# Fitting a minibinder to a STAS domain

The binder covers a mostly helical surface of a STAS domain-containing protein from Desulfobacterales, where nonpolar side chains lie among polar and charged ones. It is an 81-residue minibinder with an N-terminal loop and three helices.

Target sequence: MRINRDNNTLFLIPDTNLVASQIEQLRDFFLEALTGHPDVSTVILQVDGIDTVDSLGVNLIIGIYRQVTSESKLFKITGAGNKFLKVAAFFHFSALFSISGEEKSR

Starting binder: SPFFFFAKILFSNDPKKRKILREIAKELEKVKTKEDILEFAKKFWEEHQKELEELYGKKVAKEFIEQLVKNELKLIALREN

Predicted starting complex, target first:
């Protein structure tokens, strides 16, 4: 799992699917990253290569969105593949935050 | 709200809440089919209802289980496509 920062934008880059078996590790990673960068204005979750999200993964995404917006910050998802976009459509993520697809090349 | 409940489960350092999260995660790893999630919901509620109600209140505990089942059924359908 990685973070990157560019000016006032924090990038969260998980390296696992957003699923129950990883949920505590992902939660800890996201909270540590948000706490370590209190002065960013935008948080981007980069989901490149992440295909699988279960019910706890959906709740993790919503929980991060709620945490970020409670700090008056903008939340976005980038790098979503086709399977991820289907999940996003079913749960209406675009009504809550910006979500965009993968670039053509890595 | 359901979103506040989910944040309290996932982002809490309370040992009881983290234990419940681990039990949910353990059982969800086994779920593959519609029948699996329905059996999970019945057994998990029977085994943990009082604990969930003590931690979160009766209404929120029931809404959590119902929403988890609904979400998992949708996600199983998506994986089969």
């Amino acid at each position: 799992m990685r973070i990157n920062r560019d000016n006032n934008t924090l990038f969260l880059i998980p390296d696992t699917n957003l699923v129950a078996s990883q949920i505590e590790q992902l939660r800890d990673f996201f909270l540590e990253a948000l706490t370590g960068h209190p002065d960013v204005s935008t948080v981007i979750l980069q989901v490149d290569g992440i295909d699988t999200v279960d019910s706890l993964g959906v709740n993790l995404i919503i929980g991060i969105y709620r945490q970020v917006t409670s700090e008056s910050k903008l939340f976005k998802i980038t790098g979503a593949g086709n399977k991820f976009l289907k999940v996003a459509a079913f749960f209406h993520f675009s009504a809550l935050f910006s979500i965009s697809g993968e670039e053509k090349s890595r | 709200s359901p979103f506040f409940f989910f944040a309290k489960i996932l982002f809490s350092n309370d040992p009881k809440k983290r234990k419940i999260l681990r039990e949910i995660a353990k059982e969800l790893e086994k779920v593959k089919t519609k029948e699996d999630i329905l059996e999970f919901a019945k057994k998990f509620w029977e085994e943990h209802q009082k604990e969930l109600e003590e931690l979160y209140g009766k209404k929120v505990a029931k809404e959590f289980i119902e929403q988890l089942v609904k979400n998992e059924l949708k996600l199983i359908a998506l994986r089969e496509n």

All structures and changes in binding here are computed, not measured. Each candidate makes one or more swaps in the running best, initially the starting binder.

## The loop and first helix

What happens with Ser12→Lys, Lys16→Glu and Glu29→Lys? Predicted affinity decreases sharply. Originally, Ser12 hydrogen-bonds through its backbone to target Arg27, Glu29 touches target Ser21, and Lys16 has no steady partner. The candidate cannot be placed reliably, so contacts cannot explain the loss.

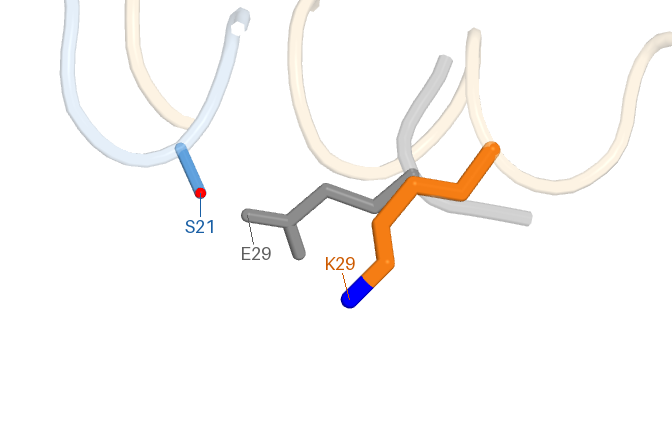
Glu29→Lys beside target Ser21, with the old side chain gray, the new one orange and the target blue. Here and below, any dashes link polar atoms that lie close in one sampled model; a bond that most other predictions lack is treated as absent in the text.

How does Leu10→Phe fare? It scores level with the running best and is set aside. The ring keeps the backbone bond to target Arg27 and contact with Asn59, while trading target Leu60 for Leu56, plausibly an even nonpolar exchange.

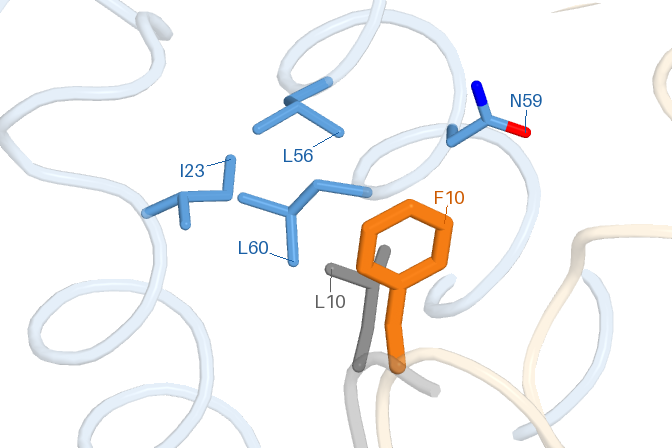
Leu10→Phe among target Ile23, Leu56, Asn59 and Leu60.

What about Leu10→Tyr, Phe11→Ile and Glu29→Lys? Predicted affinity holds steady, and none is kept. Tyr10 reaches target Leu56 but loses Leu60 and the Arg27 bond. Ile11 still meets target Leu31 and Gly63 but releases Leu60 and Ile64, while Lys29 adds target Ala20.

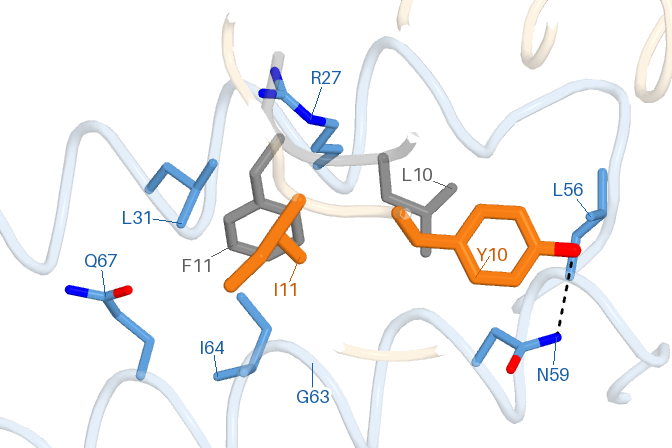
Phe11→Ile and Leu10→Tyr near target Arg27, Leu31, Leu56 and Gly63.

What does Ser12→Phe do? The modelled interaction gets weaker. Serine's backbone bonds to target Arg27, but the variant's placement is uncertain, leaving the cause unknown.

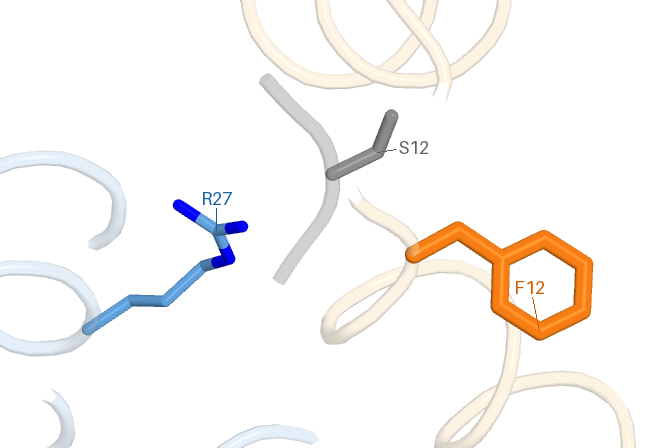
Ser12→Phe beside target Arg27.

## The loop and third helix

How do Ser12→Lys and Asn71→Ala fare together? The pair is computed to be neutral and is not retained. Lys12 preserves the bond to target Arg27, which uses only the binder's backbone, and Ala71 still touches target Phe91. The loop gains contacts, while binder Leu78 leaves target Phe90.

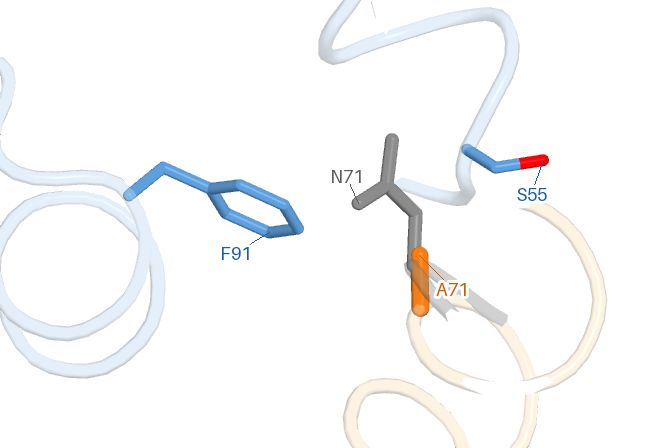
Asn71→Ala near target Ser55 and Phe91.

What follows from Pro2→Asn with Phe6→Leu? Predicted affinity increases, and both carry forward. Position 2 stays off the target, and leucine takes over the ring's contact with target Asn59. Binder Ala7 and Lys8 now reach target Asn59 and Arg66, respectively, although other contacts disappear. The loop may settle better, but neither swap can be credited alone.

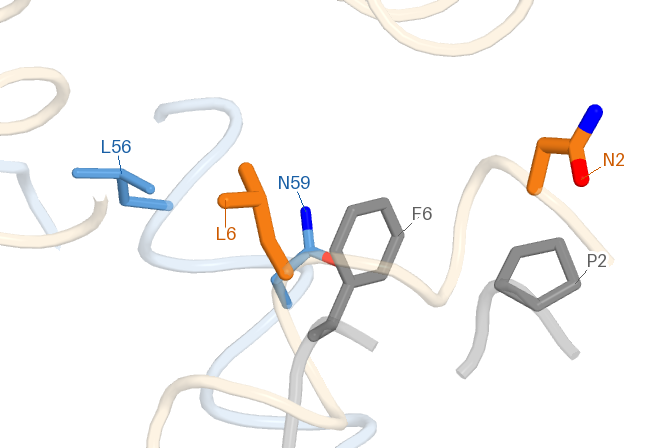
Phe6→Leu and Pro2→Asn with target Leu56 and Asn59.

What is the effect of Phe11→Gln? It scores far below the running best. The ring lies against target Arg27, Leu31, Leu60, Gly63 and Ile64, whereas glutamine only grazes target Gly63 and Gln67. A polar amide probably covers this largely nonpolar patch poorly, and new salt bridges from binder Arg18 do not compensate.

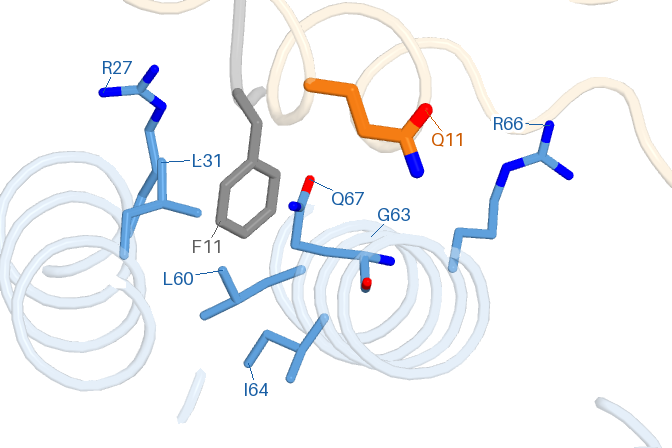
Phe11→Gln among target Leu31, Leu60, Gly63, Ile64 and Gln67.

Where do Ala25→Lys, Glu72→Gln and Leu75→Lys lead? They are computed to be strongly unfavorable. Beforehand, Ala25 touches target Ala20, Glu72 hydrogen-bonds to target Ser55, and Leu75 nestles against target Val58, Val87 and Phe91. No dependable arrangement emerges afterwards, so a penalty for putting charges in nonpolar sites is only a possibility.

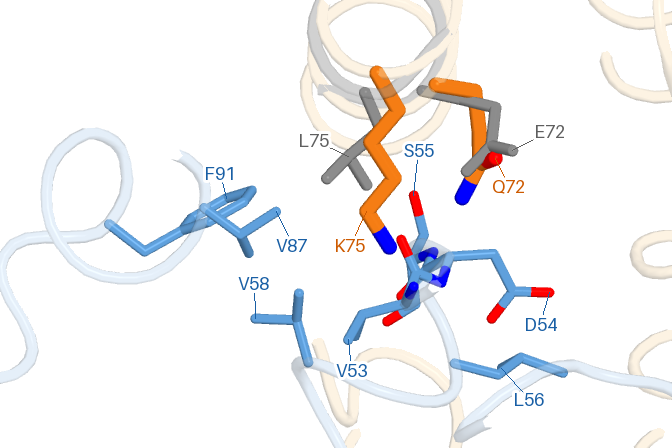
Leu75→Lys and Glu72→Gln, overlaid on the earlier pose, near target Ser55, Val58, Val87 and Phe91.

And Phe11→Tyr? The modelled interaction is essentially unchanged, so phenylalanine stays. Tyrosine covers the same patch and adds a hydrogen bond to the backbone of target Leu60, suggesting that nonpolar bulk matters more here than the hydroxyl.

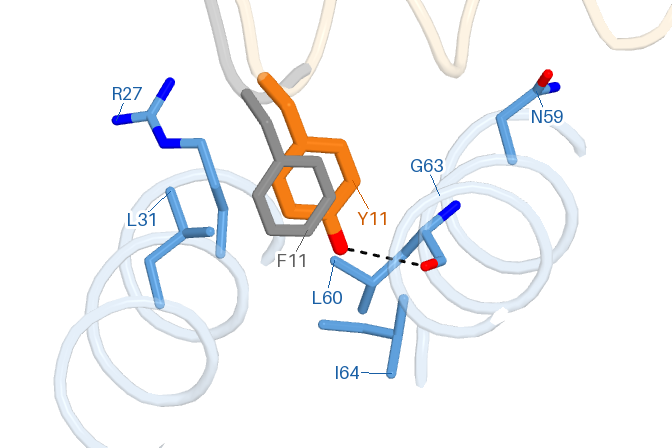
Phe11→Tyr among target Arg27, Leu31, Leu60 and Ile64.

## Around target Ala20 to Arg27

What comes of Phe5→Pro with Glu29→Ala? The candidate scores above the running best and replaces it. Neither residue at position 5 holds a steady contact, and alanine keeps glutamate's contact with target Ser21. Binder Phe11 extends to target Phe30 and Gln67, and binder Ser12 regains its bond to target Arg27. Proline may help shape the loop, though its contribution is not isolated.

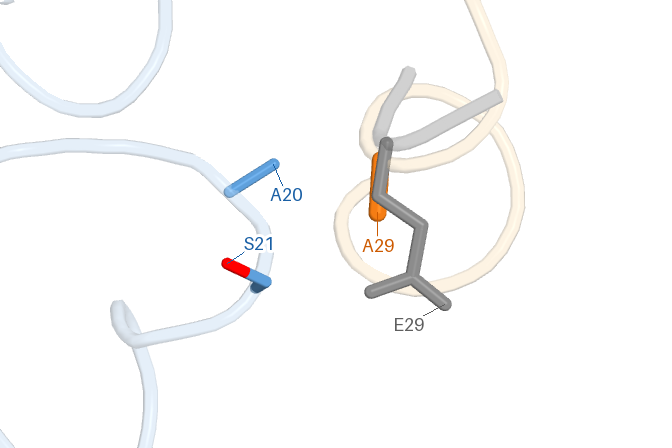
Glu29→Ala beside target Ala20 and Ser21.

How about Leu10→Phe, Ile37→Ala and Val60→Gly? The modelled interaction gets stronger, and all three are kept. Phe10 retains leucine's partners and adds target Ile23 and side-on contact with Arg27; binder positions 37 and 60 remain off the interface. Leu10→Phe alone is neutral in the starting binder, so the ring may not account for the gain by itself.

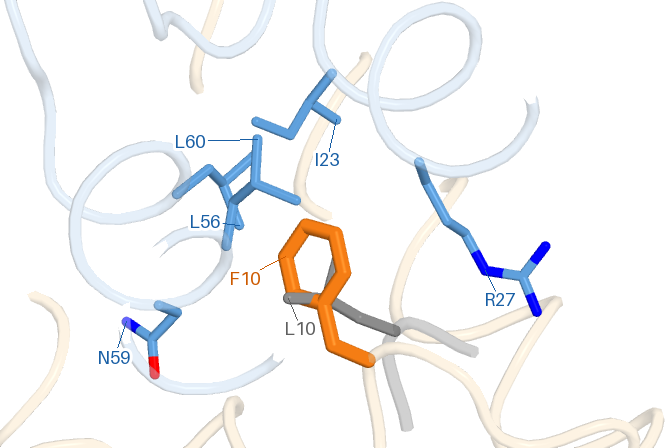
Leu10→Phe among target Ile23, Arg27, Asn59 and Leu60.

What does Arg22→Lys change? Predicted affinity hardly moves, and arginine remains. Both positively charged side chains rest against target Glu24, although binder Arg18 loses its salt bridge to target Asp28.

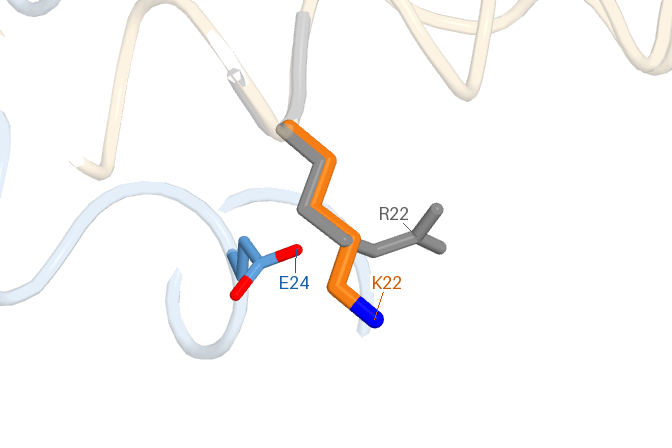
Arg22→Lys beside target Glu24.

What results from Phe3→Tyr and Ala25→Leu? The modelled interaction gets much weaker. Position 3 loses target Phe91. Leu25 presses on target Ile23, Glu24 and Leu56, in a region alanine only brushes, and binder Ser12, Arg18 and Arg22 lose contacts. Extra bulk may displace the helix, but either swap could be responsible.

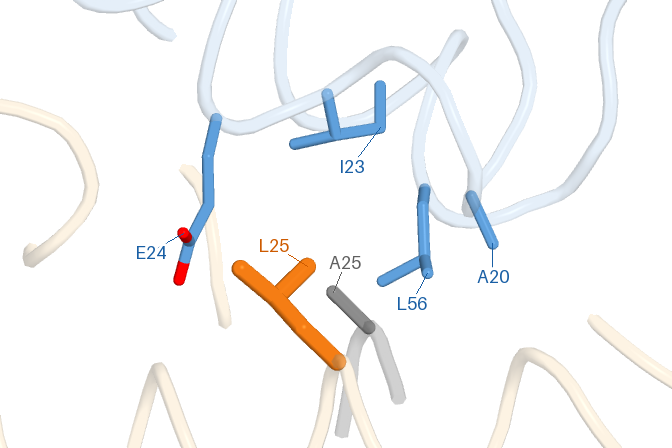
Ala25→Leu among target Ala20, Ile23, Glu24 and Leu56.

How do Lys8→Ile and Ala25→Ile compare with the running best? They score below it. Ile8 removes a positive charge near target Arg66 but also most of that contact. Ile25 meets the same target residues as leucine, and binder Arg22 again leaves target Glu24, consistent with limited room at position 25.

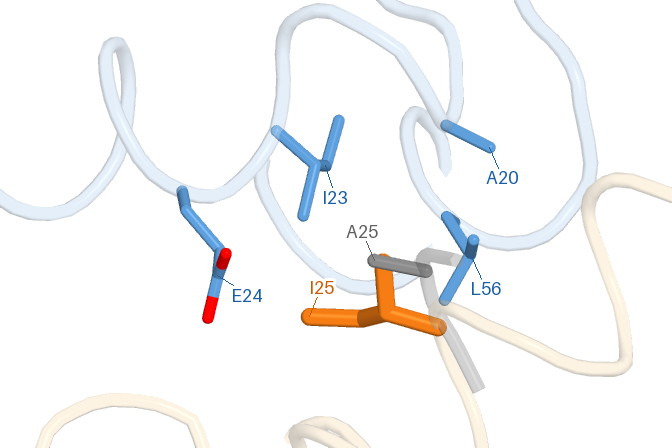
Ala25→Ile among target Ala20, Ile23, Glu24 and Leu56.

## The target loop at Thr52 to Asp54

What happens with Arg79→Lys? Predicted affinity decreases steeply. Arginine hydrogen-bonds to the backbone of target Val53, whereas lysine merely skims target Thr52 and Val53. The charge is unchanged, so arginine's reach and bonding geometry probably matter.

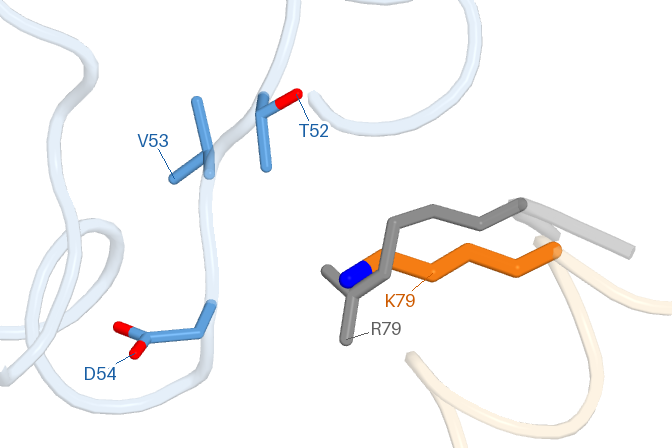
Arg79→Lys beside target Thr52, Val53 and Asp54.

What about Leu21→Tyr, Arg22→Lys and Arg79→Gln? This candidate scores far below the running best. Gln79 keeps the bond to target Val53, Lys22 stays on target Glu24, and Tyr21 gains target Ile23, while binder Phe10 loses target Ile23 and Asn59. Tyrosine may compete with Phe10 for space; preserving the Val53 bond is evidently not enough.

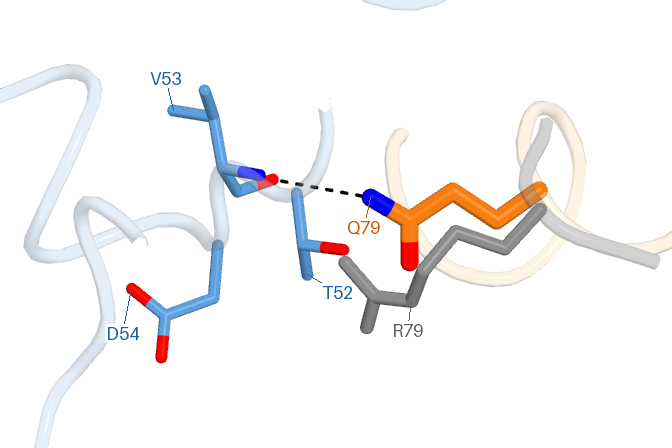
Arg79→Gln beside target Thr52, Val53 and Asp54.

## Nonpolar positions in the loop and third helix

Where does Pro5→Phe with Phe11→Tyr lead? The pair is computed to be unfavorable. Tyr11 keeps phenylalanine's partners, but position 5 loses its light touch on target Asn59. Binder Leu6 loses its bond to that residue, and binder Phe4 leaves target Val58 and Phe91. Given the earlier neutral result for Phe11→Tyr, removing proline is the likelier cause.

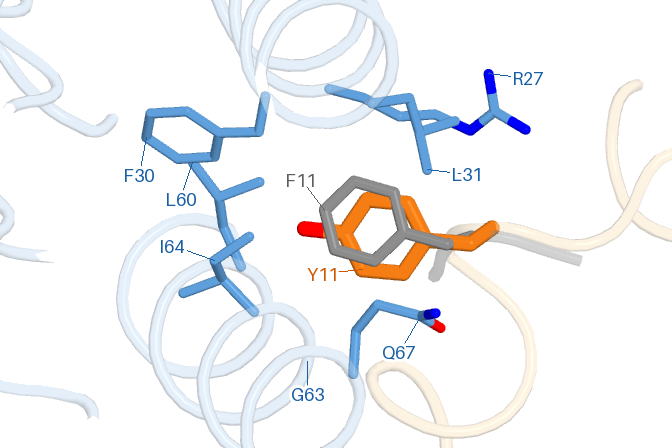
Phe11→Tyr among target Arg27, Leu31, Gly63 and Ile64.

What is the effect of Phe64→Leu? Predicted affinity increases, and the swap joins the running best. Neither side chain steadily touches the target. Binder Leu68 gains target Ser55 as binder Leu6 loses target Leu56, so the benefit may be indirect, perhaps through a shift of the third helix.

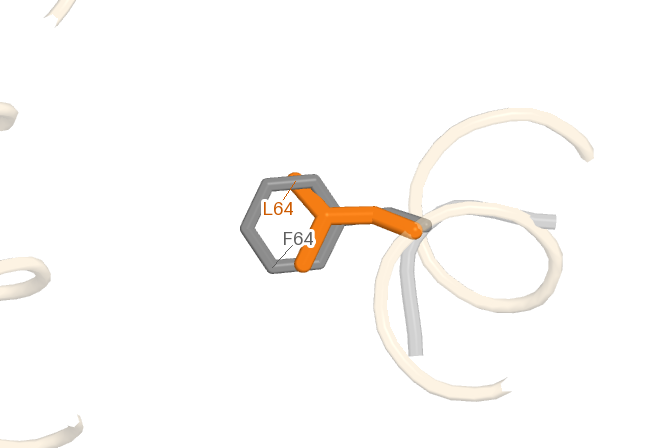
Phe64→Leu, with no target residue close enough to draw.

How do Leu6→Phe and Phe10→Tyr fare? The modelled interaction becomes far weaker. Both positions keep their partners, Phe6 adds contact with target Leu56, and Tyr10 hydrogen-bonds to that residue's backbone. Binder Ala29 leaves target Ala20, but the contacts do not explain so large a drop.

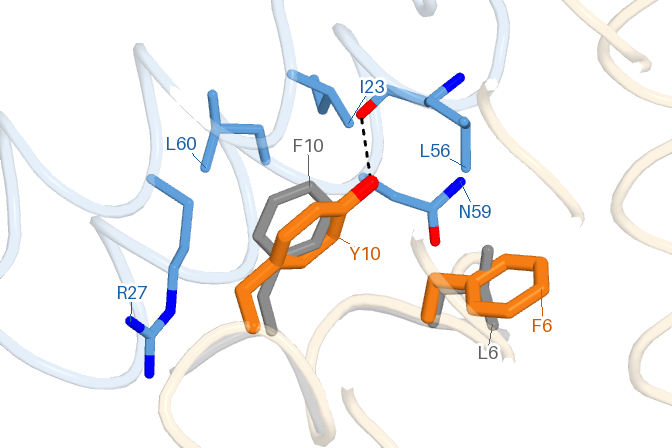
Phe10→Tyr and Leu6→Phe among target Ile23, Arg27, Leu56, Asn59 and Leu60.

## The whole interface

The best design scores far above the start, with a confidently predicted interface. It carries Pro2→Asn, Phe5→Pro, Phe6→Leu, Leu10→Phe, Glu29→Ala, Ile37→Ala, Val60→Gly and Phe64→Leu.

Final binder: SNFFPLAKIFFSNDPKKRKILREIAKELAKVKTKEDALEFAKKFWEEHQKELEELYGKKGAKELIEQLVKNELKLIALREN

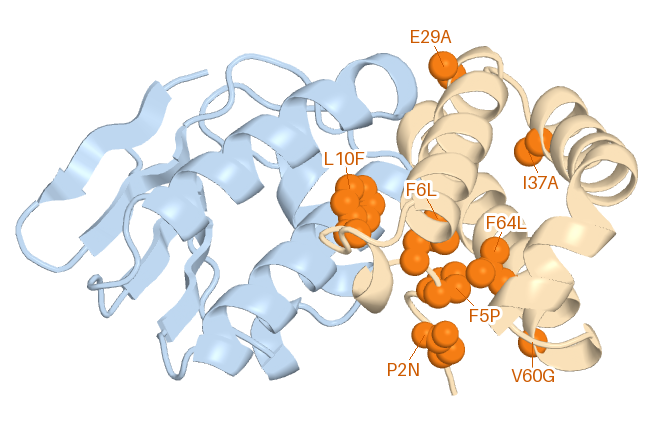
The final complex, with the target pale blue, the binder pale orange and side chains changed from the start as orange spheres.

The predictions favor a loop that lays nonpolar side chains across the target's helices: Phe10 against target Ile23 and Leu60, and Phe11 against target Leu31, Gly63 and Ile64. Backbone bonds tie this loop to target Arg27 and Asn59, and Pro5 may support its shape. The first helix appears to suit a small residue at position 25, with Arg18 and Arg22 facing the target's acidic Asp28 and Glu24.

On the third helix, the favored arrangement has Glu72 bonding to target Ser55, nonpolar Leu75 covering target Val58, Val87 and Phe91, and Arg79 reaching the backbone of target Val53. Away from the interface, leucine is preferred to phenylalanine at binder position 64.

The predictions argue most directly against glutamine at binder position 11, phenylalanine at 12 and lysine at 79. Combined swaps also suggest avoiding bulk at 25, charge at 75, and Phe6 paired with Tyr10.